Scientist: The target is a bacterial transporter: MKKLSFIAAMVMLSVAPAFSAEYREIQDNSFLIEEAYNQEDGVIQHIFTYQHMKGDSSLFTFTQEWPVPKQDHQLSYTIPVERIRGGGQDDTGFGDVAINYRYQAVLKEGIAFAPRFSLILPTGDEKKGLGTGTVGYQVNFPLSVKLAERWVTHYNMGITFTPDSKDAAGAKADTVATNYGASAIFLASKNLNLMLEIVGGTEQAVQGNGVTVDEHSLLVSPGLRYAIDIGKLQIVPGIAFPIGFGPSKGEYGAFAYLSFEHSLF

The starting nanobody, numbered sequentially like the target, is: QVQLVESGGGLVQPGGSLRLSCAASGFDFDLYSMYWVRQAPGKGPEWLSHMSRDGDSIKYTDSVKGRFTISRDNAKNTLYLQMNSLKPDDTAVYYCVALRTLVPKRQYWGQGTQVTVSS

Modelled complex:
Amino acid sequence: MKKLSFIAAMVMLSVAPAFSAEYREIQDNSFLIEEAYNQEDGVIQHIFTYQHMKGDSSLFTFTQEWPVPKQDHQLSYTIPVERIRGGGQDDTGFGDVAINYRYQAVLKEGIAFAPRFSLILPTGDEKKGLGTGTVGYQVNFPLSVKLAERWVTHYNMGITFTPDSKDAAGAKADTVATNYGASAIFLASKNLNLMLEIVGGTEQAVQGNGVTVDEHSLLVSPGLRYAIDIGKLQIVPGIAFPIGFGPSKGEYGAFAYLSFEHSLF
Amino acid sequence: QVQLVESGGGLVQPGGSLRLSCAASGFDFDLYSMYWVRQAPGKGPEWLSHMSRDGDSIKYTDSVKGRFTISRDNAKNTLYLQMNSLKPDDTAVYYCVALRTLVPKRQYWGQGTQVTVSS
């Protein structure tokens, strides 16, 4: 209790000088949490992320999001590039590409809900540990809620099923992963959002033919994003610092985000 | 330089025991889940046992459950496999494997140690 009260007080003191009369929600994606906002009609977004976790783990992603045909329906794709170093290995390669469809089931003042379905394609080399070697199926249920004048929260819960997932040694098993989490966004000024994200999940690792073990994770990630408006173009850089807790104790890293949002027409 | 070095293999009679060790260096051992895997000649790899990074979760495949015991010492960066009641079918090269499943996924294999169970 006293440690939590002290942390809350430190956060409150840290945000006080950031208050301004103007503020807004930069309706983008959170960094580790998916937000429930499809792109508006005629608006395209390009998203670059880079994450480096303790040691030699690096992940770069590119995502492009399209309203197809309107805001109710969004198609996107995500291309991951991974760098694996250590153990005599220094490989950089594509991971499993995702093709995503998100349906804007709810979009009302202060609340949005947009279920997402994804096909995860076996484009990564599973022998190098860059992919699963088979098609994966993922759903996520983003919910976005404005809790207060300057506070927006986002919630995720999802499942990934990968039939006949392969490890680097060629063993196969069906795997199920789950994810859950939330983000809290403080609307500090017109162009600045302060962010705190919590992401956890369970992933199954192939241990032999038809055999899996459960691996758990929990990350907490403080960050920020800043909007730069140039005519009809919006550029949103961001940075965050994922830190492992519980099953992920000892993990930490840095996360960089950059998006470009513009009209087609 | 990442290394996983197995030791403790050898020739043993059926019903005997061996203790394998896997010494790790060049990476943060306590961030990795650990596995024992074996490969008999002409066969694919068989995952035998798994232990979580902090040692709280342990699993065994049915063929070794009750006979083999996995353990780890994070202070010494060492994984162990105590093998009891050995059978000729346990003859294989035994590998330790380190896994970190946060993105990107990382997996390291040792060089292997030969275990031969014969009369």
């Amino acid at each position: 209790m006293k440690k939590l009260s002290f942390i809350a007080a430190m956060v409150m003191l840290s945000v006080a000088p950031a208050f301004s009369a103007e503020y807004r929600e930069i309706q983008d994606n959170s960094f580790l949490i998916e937000e429930a906002y499809n792109q508006e009609d005629g608006v395209i977004q390009h998203i670059f992320t880079y994450q480096h976790m303790k040691g030699d783990s690096s992940l770069f992603t590119f995502t492009q999001e399209w309203p197809v045909p309107k805001q109710d329906h969004q198609l996107s794709y995500t291309i991951p590039v991974e760098r694996i170093r250590g153990g005599g290995q220094d490989d950089t390669g594509f991971g499993d590409v995702a093709i995503n469809y998100r349906y804007q089931a709810v979009l009302k003042e202060g609340i949005a809900f947009a279920p997402r379905f994804s096909l995860i394609l076996p484009t990564g080399d599973e022998k190098k540990g860059l992919g699963t070697g088979t098609v994966g199926y993922q759903v996520n249920f983003p919910l976005s809620v404005k809790l207060a004048e300057r506070w927006v929260t986002h919630y995720n819960m999802g499942i990934t099923f990968t039939p006949d997932s392969k490890d680097a040694a060629g063993a196969k098993a069906d795997t199920v992963a789950t994810n859950y989490g939330a983000s809290a966004i403080f609307l500090a000024s017109k162009n600045l959002n302060l962010m705190l994200e919590i992401v956890g999940g369970t992933e199954q690792a192939v241990q032999g033919n038809g055999v899996t073990v459960d691996e758990h994770s929990l990350l907490v990630s403080p960050g920020l994003r800043y909007a730069i408006d140039i005519g009809k173009l919006q550029i949103v850089p961001g940075i965050a610092f994922p830190i492992g807790f519980g099953p992920s104790k000892g993990e930490y890293g840095a996360f960089a985000y950059l998006s470009f949002e513009h009209s087609l027409f | 330089q990442v290394q996983l070095v197995e030791s403790g293999g050898g020739l043993v009679q059926p019903g005997g025991s061996l203790r394998l060790s896997c010494a790790a260096s060049g990476f943060d051992f306590d961030l990795y889940s650990m596995y024992w895997v074996r490969q008999a000649p002409g066969k694919g790899p068989e995952w035998l046992s798994h232990m979580s990074r902090d040692g709280d979760s342990i699993k065994y495949t049915d063929s070794v459950k009750g006979r083999f015991t996995i353990s780890r010492d994070n202070a010494k960066n060492t994984l162990y496999l105590q093998m009891n009641s050995l059978k000729p079918d346990d003859t294989a090269v035994y590998y330790c494997v380190a896994l970190r499943t946060l993105v990107p996924k990382r997996q390291y294999w040792g060089q292997g140690t030969q275990v031969t169970v014969s009369s």

All structures and binding effects here are computed, and none has been measured.

In the first round, how would you characterise the binding outcome of S33R?

Colleague: Sharply impaired binding is predicted. The nanobody's Ser33, in CDR1, hydrogen-bonds to the target's Glu215, and with arginine there no reliable complex emerges. A positive charge beside glutamate sounds attractive, but arginine may simply be too long for the space. The starting design remains the parent.

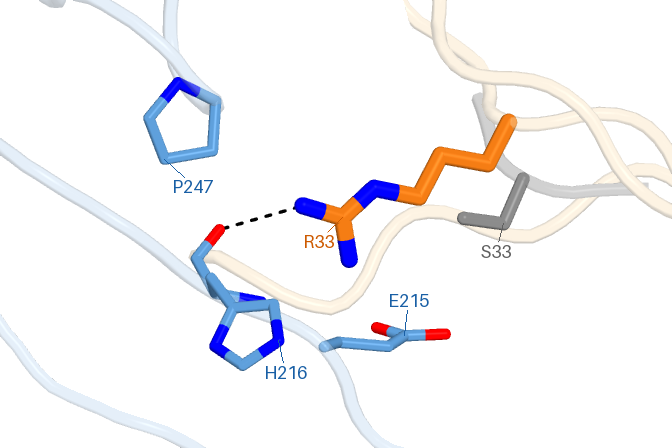
S33R near target Glu215, His216 and Pro247, with the old side chain gray, the new one orange and target residues blue. The close-ups each come from a single predicted structure, whose polar contacts are dashed; some don't hold up in repeat predictions, and the text doesn't count them.

Scientist: Y32F/P104V/R106H: good idea or bad idea for binding?

Colleague: Good idea; predicted affinity rises greatly, and this becomes the parent. In CDR3, Pro104 lay against target Ser57 and Glu82. Valine keeps the Glu82 contact, adds target Leu59 and hydrogen-bonds to Ser57 through its backbone, perhaps using the amide hydrogen that proline lacks. His106 rests against Ser57 too, whereas arginine reached target Ile84 and the Arg85 backbone. CDR1 position 32 has no lasting contact either way. The loop may sit better, though this round cannot divide the credit.

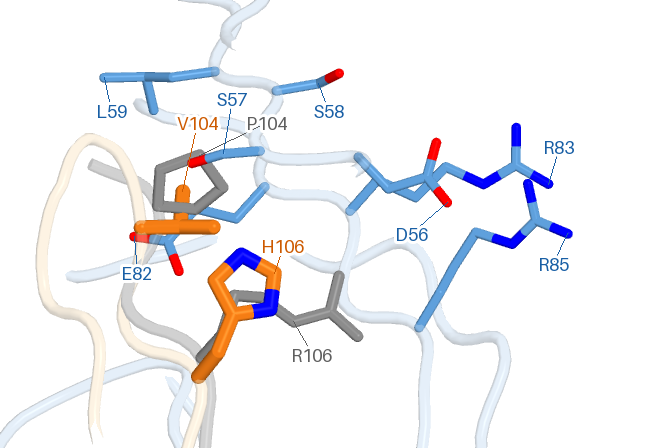
P104V and R106H with target Ser57, Leu59, Glu82 and Arg85.

Scientist: Is D28W/R100G/Y108F an upgrade or a downgrade?

Colleague: A large predicted downgrade, so the parent stays. Glycine strips CDR3's Arg100 of its salt bridge to target Glu251 and its hydrogen bond to the Lys54 backbone. Phe108 stays near target Gly86 and Gly87 but lacks the hydroxyl to keep tyrosine's bond to the Arg85 backbone. In CDR1, Trp28 leans on Lys54, which aspartate only grazed, but that apparently cannot offset the lost polar contacts.

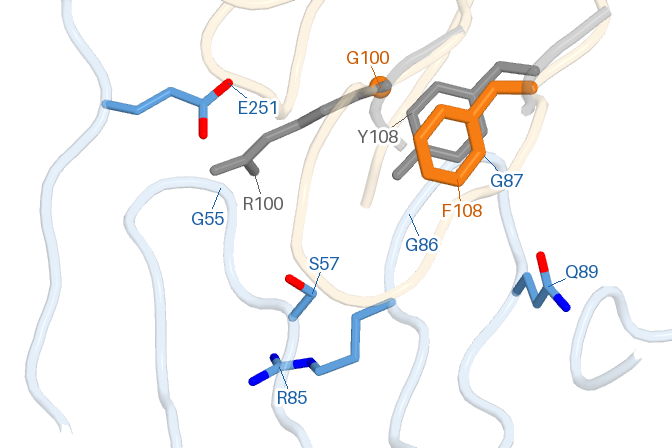
Y108F and R100G with target Arg85, Gly86, Gly87 and Glu251.

Scientist: What is the binding outcome of R53P/L99R/R100D?

Colleague: Impaired binding, by prediction, and the nanobody shifts position. Its Arg53, in CDR2, and Arg100 both paired with target Glu251. Pro53 now just brushes target Pro247, and Asp100 hardly reaches Gly55. CDR3's Arg99 touches target Ala205 and Glu215 as leucine did. Losing both salt bridges is a plausible cause, and we keep the parent.

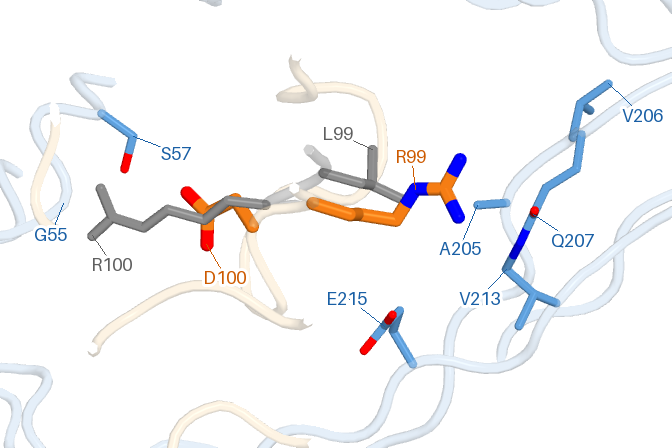
L99R and R100D with target Gly55, Ala205 and Glu215.

Scientist: Is T101H/L102A/V104H a good idea?

Colleague: Bad idea; predicted binding drops steeply, with no dependable bound structure. In the parent's CDR3, Thr101 meets target Glu203 and Glu215, Leu102 meets Leu219 and Glu251, and Val104 meets Leu59 and Glu82. Two added rings and a shortened leucine could spoil that fit, but I cannot single one out. None is kept.

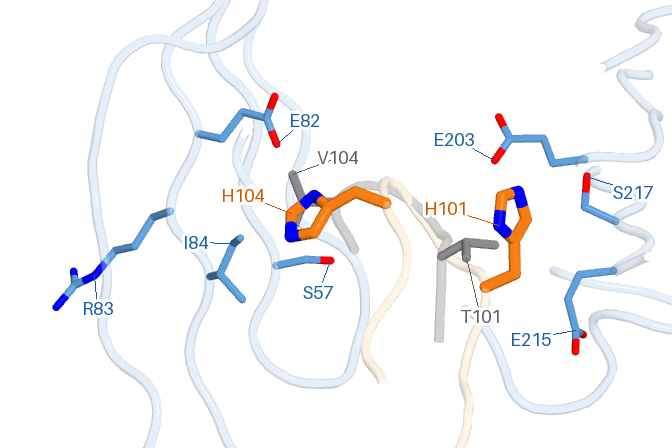
V104H and T101H with target Ser57, Glu82, Glu203 and Glu215.

Scientist: And Q107R, upgrade or downgrade?

Colleague: A predicted upgrade, and the new parent. Gln107 in CDR3 had no stable partner. Arginine reaches target Asp167 and hydrogen-bonds to the Val206 backbone, although the nanobody's Thr101 loses touch with Glu203. A long, positive side chain seems to suit this acidic spot, putting an idle position to use.

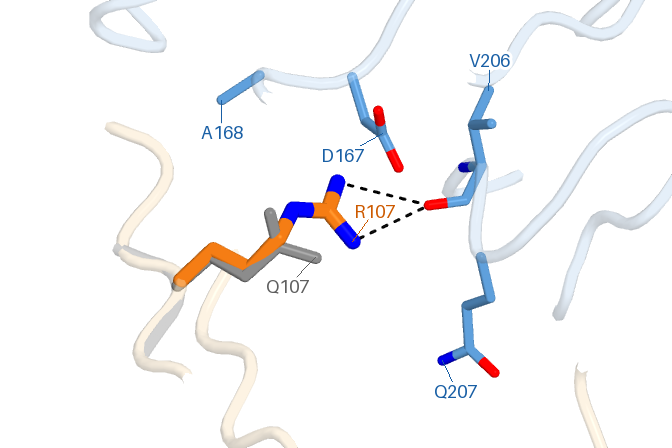
Q107R with target Asp167, Val206 and Gln207.

Scientist: How would you characterise L31M?

Colleague: Binding is predicted to be much weaker, so leucine stays. CDR1's Leu31 nestles against target Lys54, Gly250 and Glu251, and methionine retains only the last two. Both are hydrophobic, but the branched shape may fill this site better than a flexible chain. One lost contact only partly explains so large a drop.

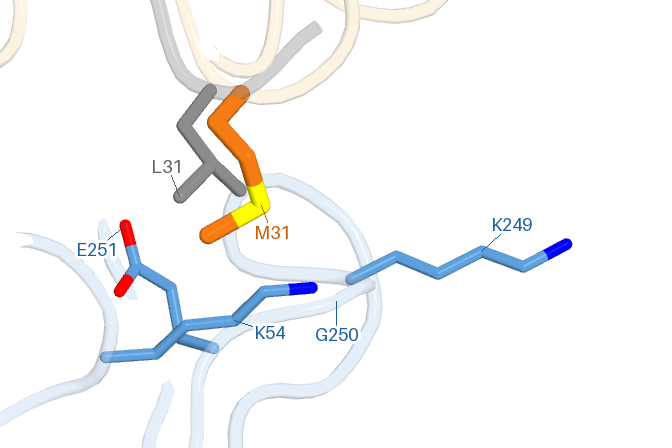
L31M with target Lys54, Gly250 and Glu251.

Scientist: What about going back with H106R: good idea or bad?

Colleague: Bad idea; expected affinity falls a long way. The parent's His106 touches target Ser57 and Ile84. Arginine gives up Ser57, keeps Ile84 and hydrogen-bonds to the backbones of target Gly55, Asp56 and Arg85.

Scientist: Why don't those extra bonds help?

Colleague: The contacts don't settle that. Pinning down a flexible, charged side chain and stripping away its water may cost more than the bonds return. This mutation does show that histidine is preferred in this parent, and we keep it.

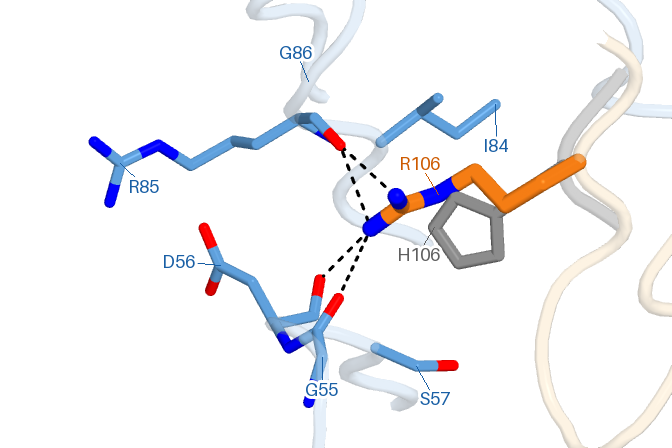
H106R with target Gly55, Asp56, Ser57, Ile84 and Arg85.

Scientist: Is V104K an upgrade or a downgrade for binding?

Colleague: A major downgrade in the prediction, and it is dropped. The parent's valine sits against target Ser57 and Glu82. Lysine trades Ser57 for Ile84 and forms no salt bridge with Glu82, while the nanobody's Tyr108 loses its bond to the target's Arg85 backbone. The site seems to favor a compact side chain despite the nearby acid.

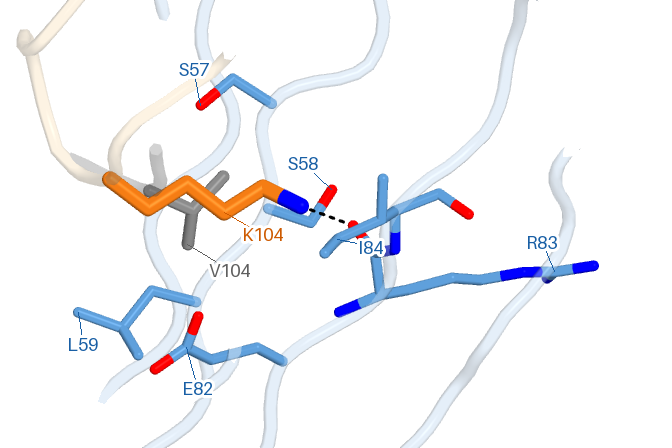
V104K with target Ser57, Glu82 and Ile84.

Scientist: Characterise the outcome of R100L.

Colleague: Severely impaired binding is predicted, with no trustworthy placement on the target. Leucine can supply neither the salt bridge to target Glu251 nor the hydrogen bond to the Lys54 backbone. Position 100 changes alone here, so this is direct evidence for keeping its arginine, and it fits the setbacks that included glycine and aspartate.

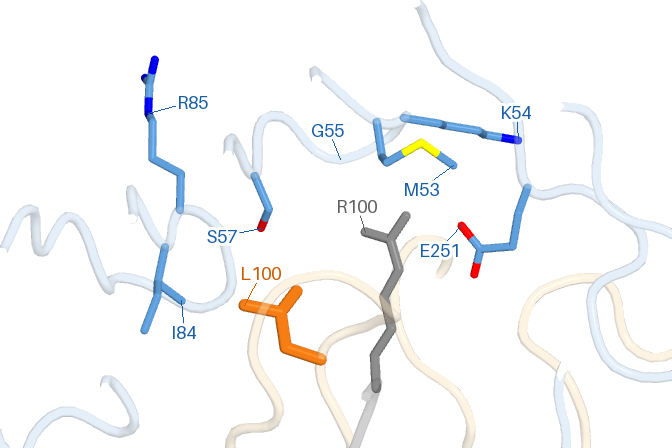
R100L with target Lys54, Gly55 and Glu251.

Scientist: V104R/H106R/R107E: good idea or bad?

Colleague: Bad idea; modelled binding drops heavily, and the parent stands. Arg104 does form a salt bridge with target Glu82 and bonds to the Gly129 and Leu130 backbones, but it leaves Ser57. So does Arg106, a mutation already unfavorable alone. Glu107 swaps the Val206 bond for one to target Gln207 and places a negative charge beside Asp167. That repulsion probably adds to the cost.

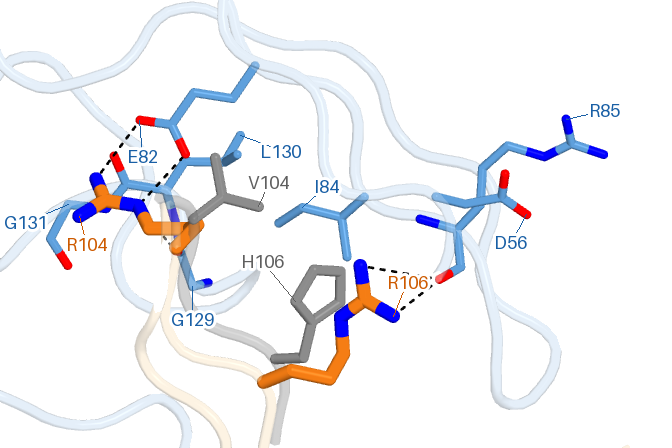
V104R and H106R with target Glu82, Ile84, Arg85, Gly129 and Leu130.

Scientist: Would R53I/L102F/R107A be an upgrade or a downgrade?

Colleague: A steep predicted downgrade, with no convincing complex, so nothing carries forward. Isoleucine cannot reproduce Arg53's links to target Glu251 and the Pro247 backbone, and alanine is too short for Arg107's contacts with Asp167 and Val206. Phenylalanine may also crowd Leu102's place by target Leu219. Any of these could contribute.

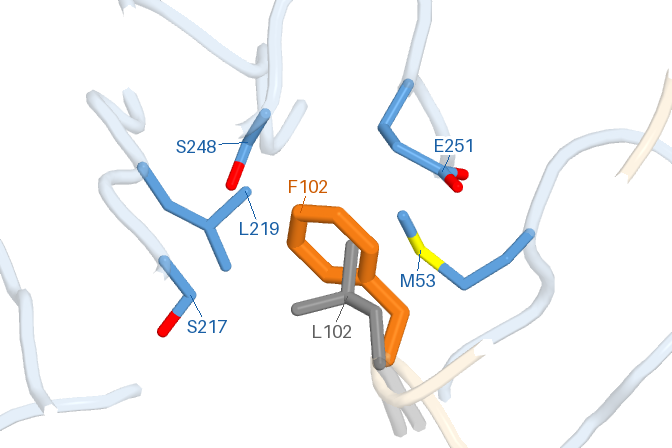
L102F with target Met53, Leu219 and Glu251.

Scientist: What outcome does L102T give?

Colleague: Weaker predicted binding, so we retain leucine. Threonine leaves target Leu219 and Glu251, touching Met53 and hydrogen-bonding to Ser57 instead. The nanobody's Tyr108 also loses its bond to the target's Arg85 backbone. A small polar side chain finds partners, but they seem a poor exchange for leucine's hydrophobic fit.

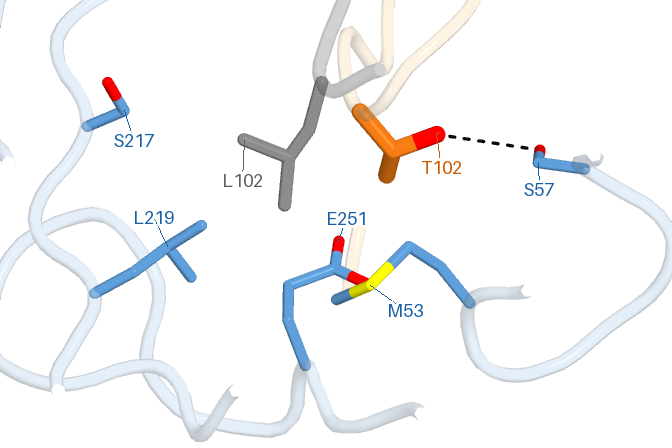
L102T with target Met53, Ser57, Leu219 and Glu251.

Scientist: Is D28E/S33N/Y108H a good idea or a bad one?

Colleague: A bad one; computed affinity falls sharply, and the parent is unchanged. Glu28 skims target Lys54 and Gly55 just as aspartate did, and Asn33 preserves the hydrogen bond to Glu215. The clearest loss is at 108, where the shorter histidine misses the target's Arg85 backbone and makes only glancing contact with Gly86 and Gly87. I suspect tyrosine's reach matters, though the mutation isn't isolated.

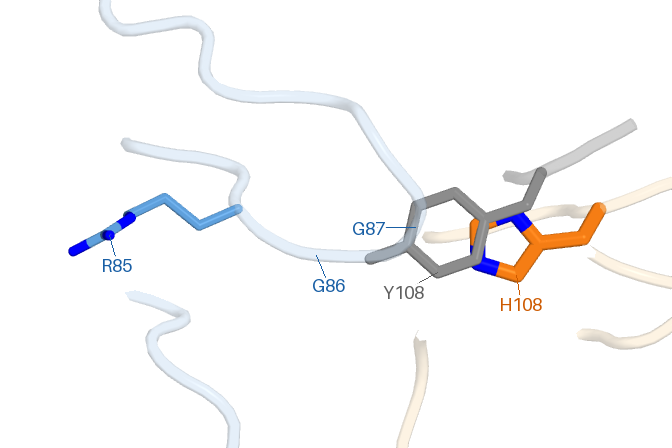
Y108H with target Arg85, Gly86 and Gly87.

Scientist: How does L102K rate, upgrade or downgrade?

Colleague: A large downgrade by prediction, without a credible binding arrangement, so it is discarded. Lysine might seem a match for target Glu251, but the parent's leucine also touches hydrophobic Leu219, where a charge could be costly. Taken with threonine, and less directly alanine and phenylalanine, this suggests a site for a medium-sized nonpolar side chain.

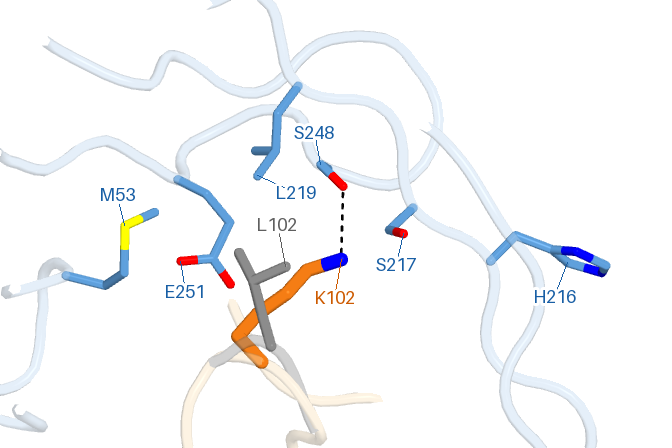
L102K with target Met53, Leu219 and Glu251.

Scientist: How would you characterise D56S/I58T/K105H?

Colleague: Improved binding is predicted, and this becomes the parent. CDR2 positions 56 and 58 have no persistent target contact before or after. In CDR3, Lys105's salt bridge to target Glu203 becomes a hydrogen bond from histidine. The nanobody's Arg107 gains a salt bridge with target Asp167, while its Arg53 loses the bond to the Pro247 backbone. A small rearrangement may be responsible, but no single mutation can take the credit.

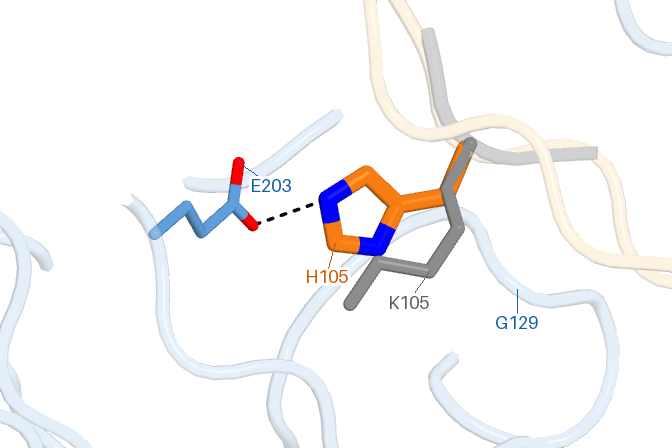
K105H with target Gly129 and Glu203.

Scientist: S33R/V104Y/R107Q: good idea or bad?

Colleague: Bad idea; predicted binding drops drastically, and no reliable complex forms. Arg33, already damaging alone, replaces the serine bonded to target Glu215. Tyrosine brings a large ring to Val104's site by target Leu59 and Glu82, and glutamine cannot make Arg107's salt bridge to Asp167. The parent stays.

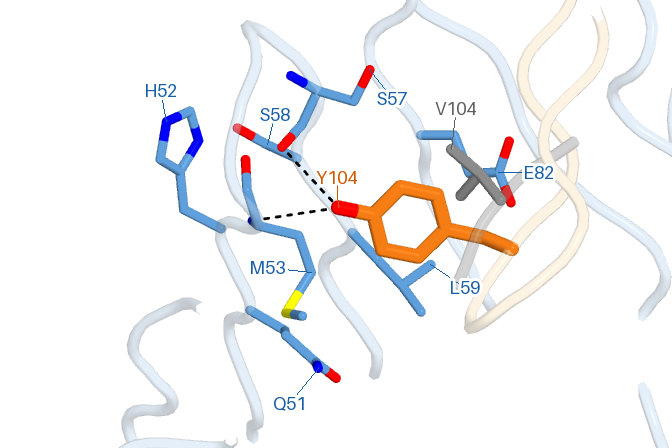
V104Y with target Ser57, Leu59 and Glu82.

Scientist: Which design comes out best overall?

Colleague: The one carrying Y32F/D56S/I58T/P104V/K105H/R106H/Q107R. It is predicted to bind far better than the start, with a confidently modelled interface. Its sequence is: QVQLVESGGGLVQPGGSLRLSCAASGFDFDLFSMYWVRQAPGKGPEWLSHMSRDGSSTKYTDSVKGRFTISRDNAKNTLYLQMNSLKPDDTAVYYCVALRTLVVHHRYWGQGTQVTVSS

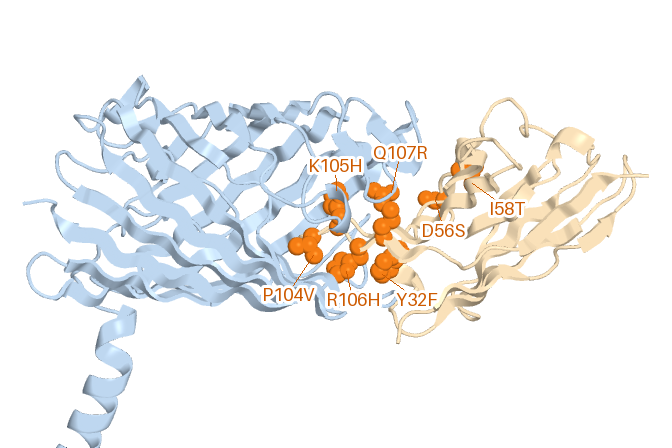
The whole final complex, with the target pale blue, the nanobody pale orange and side chains that differ from the start as orange spheres.

Scientist: So what does this target want from a binder?

Colleague: The predictions favor arginine at selected acidic sites: nanobody Arg100 and Arg53 at target Glu251, and Arg107 at Asp167. They favor snug, branched hydrophobic side chains, with Leu31 by target Lys54 and Gly250, Leu102 by Leu219, and Val104 by Leu59 and Glu82.

Polar contacts complete the fit. A small Ser33 bonds to target Glu215, His106 sits at Ser57, and Tyr108 reaches the Arg85 backbone. His105 bonds to Glu203, though its evidence, like that for Arg53 and Tyr108, comes only from combined mutations. The nanobody's Tyr35, Trp47 and His50 gather around target Gln207 and are never varied.

The predictions argue against removing those three arginines, placing an acid beside Asp167, or putting long, charged side chains at nanobody positions 33, 102, 104 or 106. A nearby acid on the target makes a positive charge promising only where the side chain also fits.